The surface this nanobody covers is mostly helical: a run of alanines and a threonine, bordered by acidic side chains, with loops on either side. It belongs to an IrrE N-terminal-like domain-containing protein from Planctomycetota. Every structure and binding effect here is computed rather than measured, and may be mistaken.

The target sequence is: MTTSTSDEFATYLHPFRQLPNLQKRVLFVLKALPPDVQQDFLGDHRFRVELDNYEPGKGWTLFMPTPGPDGGGSRCVVLKPKLDAASEAFAQYVIAHEFAHAFLRNGGWGEITDVEEAADALAATWGFCRPVA

The starting nanobody is: EVQLVESGGGVVQPGGSLRLSCAASGSTISKYVSAWYRQAPGKQRELVALILRDGSSWSADSVKGRFTISRVNAKDTVYLQMNSLRPEDTALYYCYMYRSTSSRANQYWGQGTLVTVSS

This is the structural model for those sequences.
């Protein structure tokens, strides 16, 4: 299956190799992104997707203070392992929401507000609306 | 139900300016994240600029310094000021609004207004 999965995303998937549900969902969201967003991420070494749980608790993701290749701002998305057990729709929404944050922080300026609604709005246009209880 | 109507598109020479307007009805726009998207022939729709409820804004690198999104809540209208227009800015421009609460998420699109930057 390596020839059917784009090598361009392979680096992002490696951290999830032991969590096949989550890995598949990360790949699905990456492939669903508009081409301009995909190219923005692929062209920026500051964008990374990591797996970690250094702060246990209710949250599904973590902020990881990982500097970019140039030492500027971070576009790193950190997913907790427990997301592997979440529903497909919820996991994909969480992943897309965090990718929206990463996209909006492009350029290293750090000037855009980090507003959850902006991320939700962008993720919704990508096909990943917040699941409603 | 929110309805969005764009206007202000047209034909302009390279280096020219246009201001797009998006009039909203059916709700108060101050409750929404607003954005402009564009779709050039043969391409997918792309985000151009957005403005948050607090008035802070973001624009894509391809238009940064040339395009400015703004909002006048009293008129329920969002604007896109486009300066120094280039042929590659030719596209159908769509207004977008989004609101998410704990119990619902709603998104609305306008019909689009065409901007043509002629050679």

Numbering runs sequentially along each chain, not by an antibody scheme. Edits are always in the binder, and each variant is compared with its parent, the best design so far.

We begin with S57A/T101I, which comes out far behind in the prediction. In the parent, CDR2's Ser57 only grazes the target's Ile112, while the backbone of CDR3's Thr101 hydrogen-bonds to the target's Arg130. The variant has no reliable pose, so we cannot see what gives way.

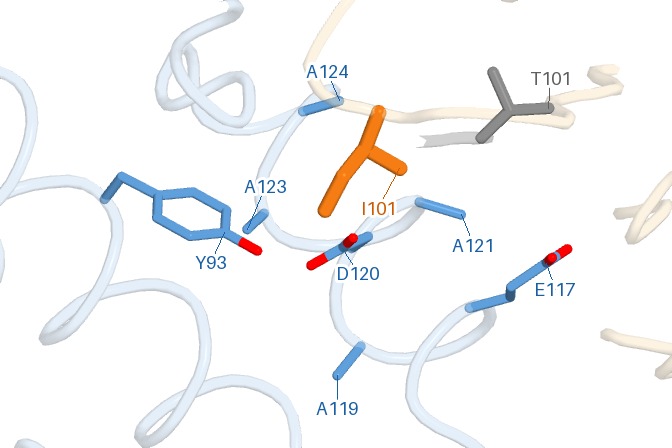
T101I is overlaid on the parent's pose near target Glu117, Asp120, Ala121 and Ala124, with the old side chain gray, the new one orange and target residues blue. Only one of the repeated predictions is pictured each time, with dashes for its possible hydrogen bonds; only those that persist from model to model count as bonds in the text.

S57I/T101Y is computed to be strongly unfavorable, again without a trustworthy pose. A backbone bond needs no particular side chain, but Thr101 may help shape the loop that presents it. Since Ser57 changes both times, that remains a guess.

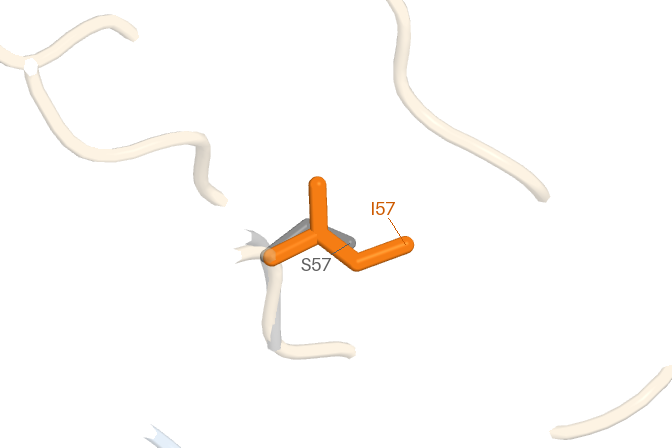
S57I is overlaid on the parent's pose, with no target residue close enough to draw.

Y98F, in CDR3, comes out ahead in the prediction and becomes the parent. Both rings lie against the target's Asp120, Ala121 and Ala124, so the contacts don't explain the gain. Plausibly, these alanines suit a plain hydrophobic ring better than one whose hydroxyl needs a partner.

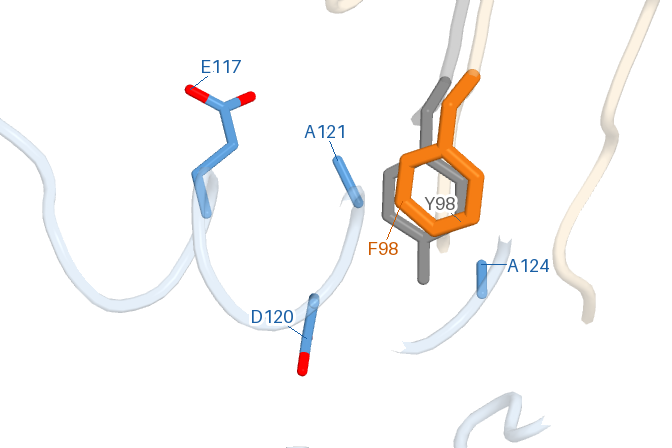
Y98F is shown with target Glu117, Asp120, Ala121 and Ala124.

With V33W/F98Y, the prediction falls far behind, and no dependable pose emerges. Restoring Tyr98 makes this simply the starting design with Trp33, which points to the tryptophan. CDR1's Val33 sits against the target's Glu117 and Ala121, probably with little room for an indole.

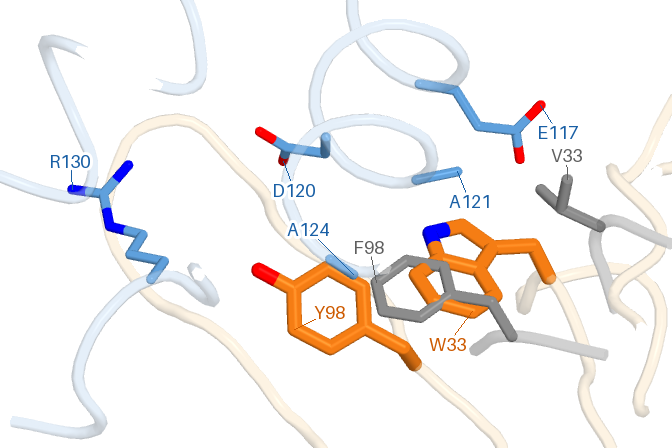
V33W/F98Y is shown with target Glu117, Asp120, Ala121, Ala124 and Arg130.

L52R/F98H is also computed to be very unfavorable. In the parent, CDR2's Leu52 rests on the target's Asp114 and Ala118, and Phe98 covers the neighboring alanines. Both replacements bring polar groups to alanine surfaces, a possible mismatch, but the pose is too uncertain to tell.

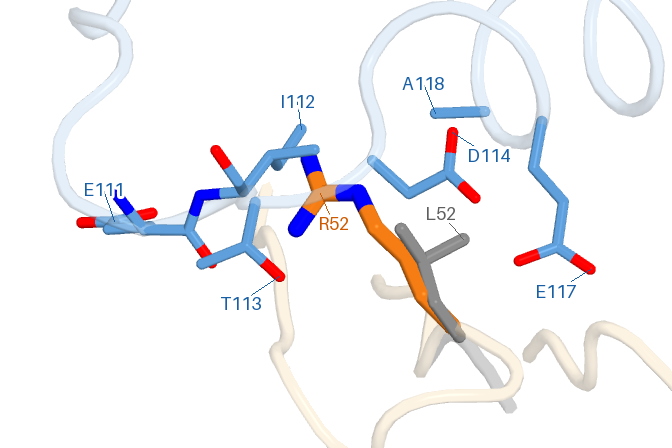
L52R is overlaid on the parent's pose near target Asp114, Glu117 and Ala118.

S102E/A105N, both in CDR3, is computed to be favorable, and we carry it forward. Ser102 has no steady contact, whereas Glu102 brushes the target's Arg130, Val132 and Ala133. Asn105 keeps the alanine's packing on target Cys129 and adds a hydrogen bond to the backbone of Arg130. The binder's Ser100 and Thr101 also regain their bonds to that arginine, suggesting that the pair helps settle the loop.

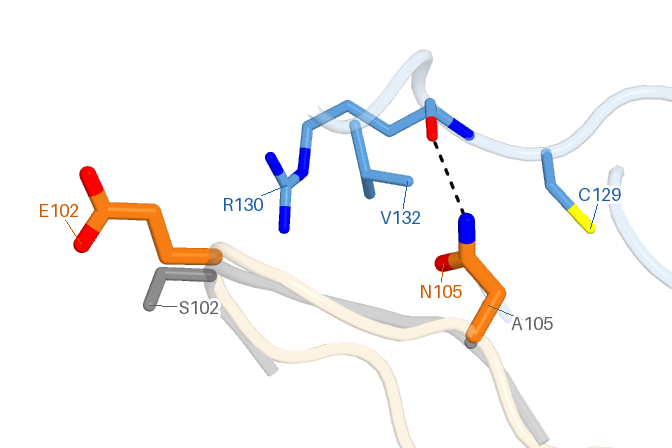
S102E/A105N is shown with target Cys129, Arg130 and Val132.

The prediction puts S57Y/S100D behind the parent. Tyr57 packs on the target's Glu111, which the serine only skims, and Asp100 turns a hydrogen bond with target Arg130 into a salt bridge. But that carboxylate also lands near the target's Asp120, and repulsion may outweigh the gains.

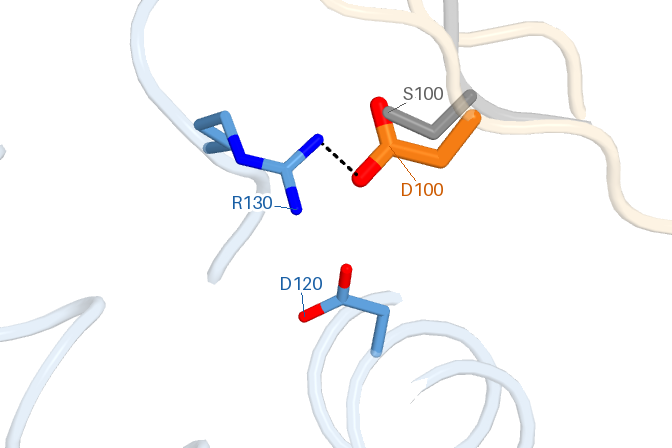
S100D is shown with target Asp120 and Arg130.

L52V/Y96K comes out a long way behind in the prediction. Of the leucine's contacts with target Asp114, Glu117 and Ala118, the shorter valine keeps only Glu117. CDR3's Tyr96 bonds to the backbone of target Ala121 and packs on Thr125; lysine does neither. The pose shifts, and the framework's Tyr37 loses Thr125 as well.

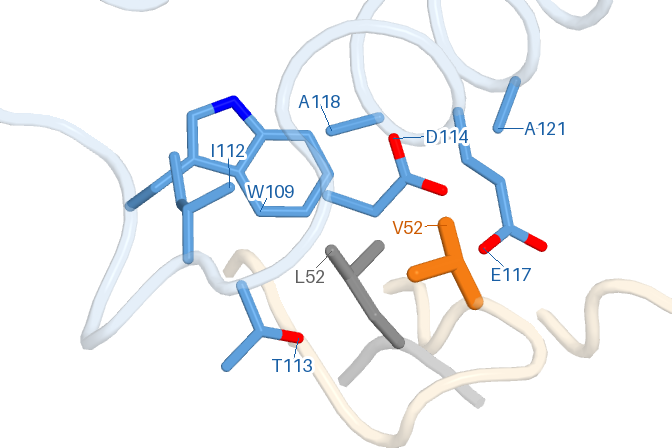
L52V is shown with target Asp114, Glu117, Ala118 and Ala121.

F98V, on its own, is computed to be strongly unfavorable and leaves no credible pose. Valine is hydrophobic too, but probably cannot span the target's Asp120, Ala121 and Ala124 as a six-membered ring does.

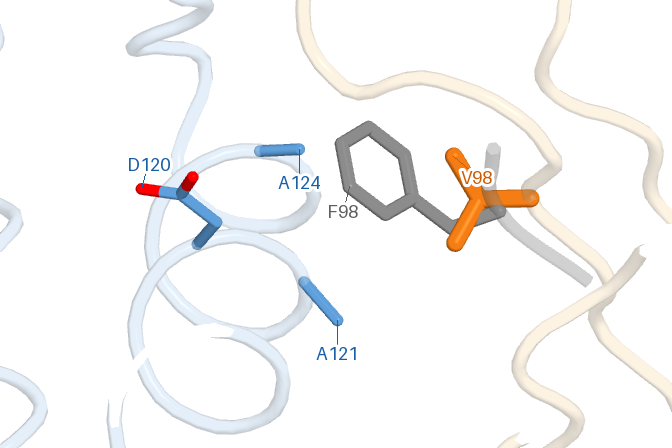
F98V is shown with target Asp120, Ala121 and Ala124.

For S103G/N105R, the computed effect is unfavorable. Binder position 103 just grazes the target's Val132 either way. Arg105 still packs on target Cys129 but loses the bond to Arg130's backbone, and the binder's Ser100 and Thr101 let go of Arg130 too. A more flexible glycine, or a positive charge beside the target's arginine, could unsettle the loop.

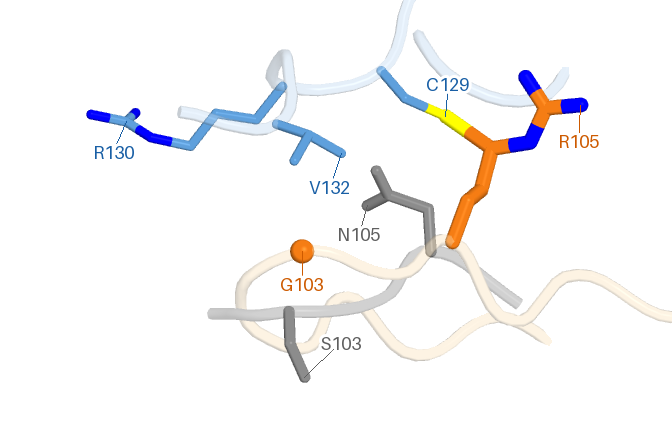
S103G/N105R is shown with target Cys129, Arg130 and Val132.

R53K/R104A comes out ahead in the prediction and is our new parent. In CDR2, Lys53 keeps the arginine's packing and salt bridge with target Glu117, though not its backbone hydrogen bond. Binder position 104 hardly touches the target's Val132, before or after. These contacts offer no clear reason for the gain.

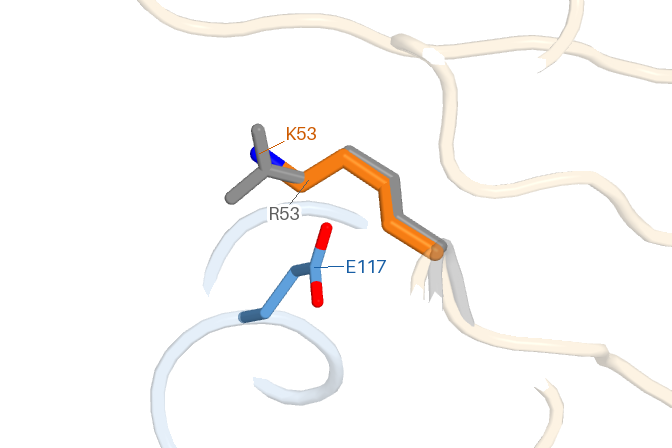
R53K is shown with target Glu117.

S103T/N106L is computed to be favorable, and both edits stay. Like the serine, the binder's Thr103 only skims target Val132, and binder position 106 has no steady contact with either side chain. Nearby, however, the binder's Glu102 gains a backbone-to-backbone hydrogen bond with target Ala133. The benefit may therefore come through the shape of CDR3.

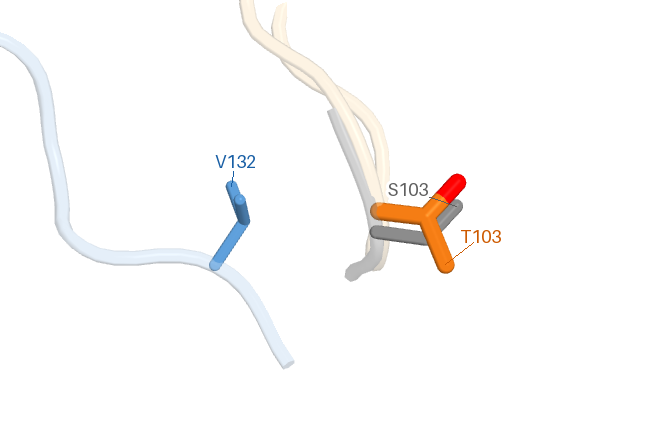
S103T is shown with target Val132.

Y96K/N105D lands far behind in the prediction. Lys96 loses the tyrosine's bond to target Ala121 and scarcely reaches Thr125, while Asp105 gives up both target Cys129 and Arg130. Unlike asparagine, aspartate has no side-chain NH to offer a backbone carbonyl. The pose shifts and the binder's Tyr37 loses its bond to Thr125, as with the earlier Lys96, suggesting that Tyr96 helps seat the nanobody.

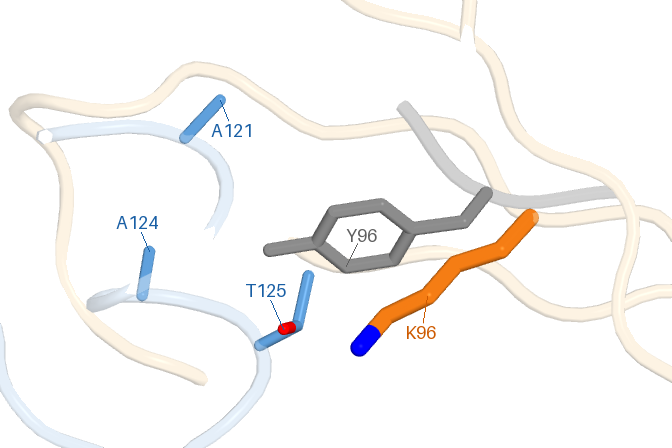
Y96K is shown with target Ala121, Ala124 and Thr125.

The computed effect of S100D/T103I is very unfavorable, with no reliable pose. It replaces the serine that bonds to target Arg130 and the threonine beside target Val132. Repulsion from the target's Asp120 is again a suspect, although the isoleucine may contribute.

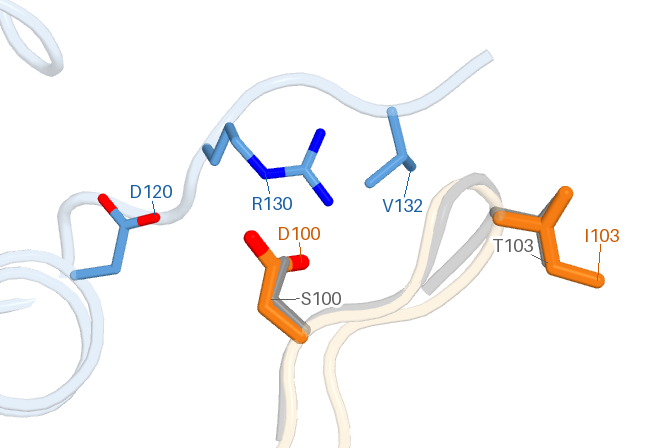
S100D/T103I is overlaid on the parent's pose near target Asp120, Arg130 and Val132.

E102G/A104R comes out behind in the prediction. Gly102 loses the backbone bond to target Ala133, and the restored Arg104 merely grazes target Val132, as the alanine does. The binder's Thr101 also loses its bond to target Arg130. New bonds from binder Lys53 and Asp54 to target Glu117 and Thr113 apparently don't make up for a looser CDR3.

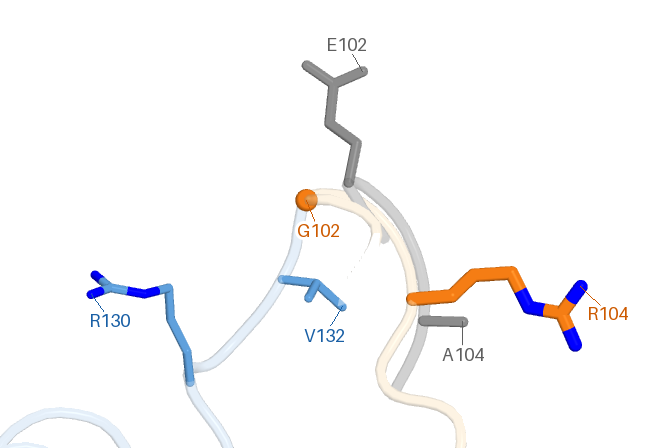
E102G/A104R is shown with target Arg130 and Val132.

N105Y/Q107V is computed to be strongly unfavorable. Tyr105 keeps the asparagine's contacts and adds packing on target Ala124 and Arg130. However, Val107 loses the glutamine's contact with Ala124, and the binder's Glu102 loses its bond to target Ala133. With contacts also gained around CDR2, the size of the drop is hard to explain.

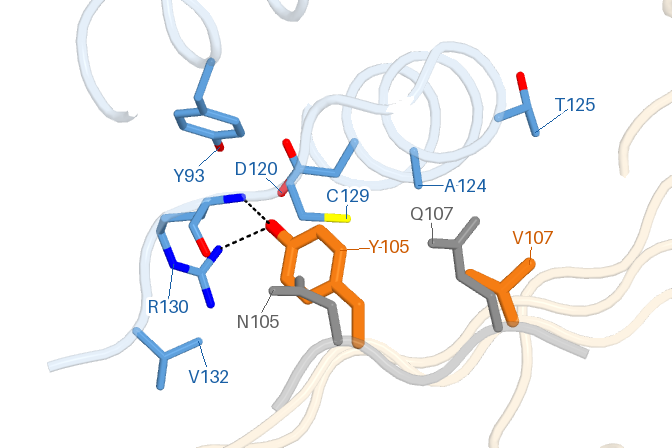
N105Y/Q107V is shown with target Ala124, Thr125, Cys129, Arg130 and Val132.

The prediction places E102F/N105F far behind, and in a different pose. Phe102 leaves target Ala133 and just touches Glu116. Phe105 exchanges target Cys129 and the backbone bond for packing on Asp120 and Arg130. The rings find surfaces to lie on, but seemingly at the cost of the loop's hydrogen bonds.

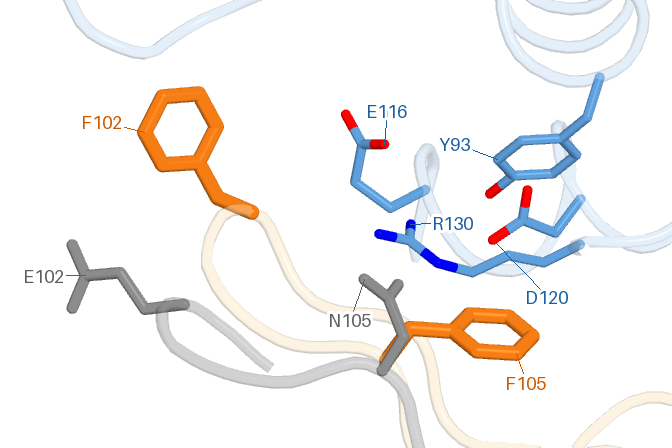
E102F/N105F is shown with the old binder laid onto the new pose, near target Tyr93, Glu116, Asp120 and Arg130.

The best design overall, then, carries R53K/Y98F/S102E/S103T/R104A/A105N/N106L. It comes out far ahead of the start in the prediction, with a confidently modelled interface.

Its sequence is: EVQLVESGGGVVQPGGSLRLSCAASGSTISKYVSAWYRQAPGKQRELVALILKDGSSWSADSVKGRFTISRVNAKDTVYLQMNSLRPEDTALYYCYMFRSTETANLQYWGQGTLVTVSS

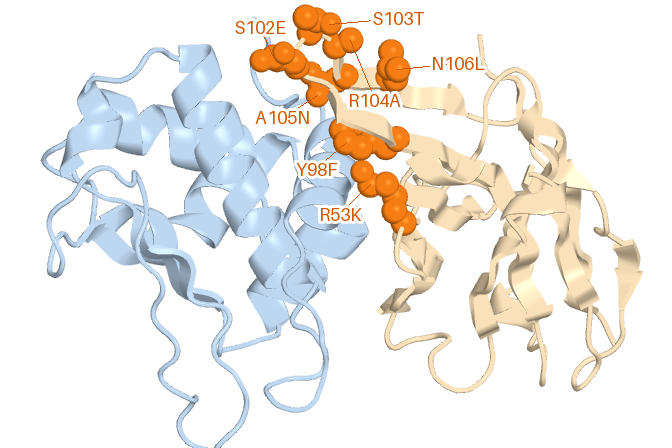
The final complex shows the target in pale blue, the binder in pale orange and the side chains that differ from the start as orange spheres.

So what does this target want? On the helix from its Glu117 to Thr125, the predictions favor well-fitted hydrophobic side chains: phenylalanine at binder position 98, a compact valine at 33 and leucine at 52. Binder Tyr96 and Tyr37 add hydrogen bonds around target Thr125, and Lys53 supplies a positive charge for target Glu117. The binder's Trp58, never varied, covers target Phe103 and Leu104.

Along the target's Cys129 to Ala133, the predictions favor a CDR3 that can hydrogen-bond, with neutral Ser100 and Asn105 and the backbones of Thr101 and Glu102. They lean against bulk at binder position 33, valine at 98, lysine at 96, an acid at 100, and charged or aromatic replacements at 105. Most of those lessons come from paired edits, so they are leads to test, and whether any of these designs really binds remains unknown.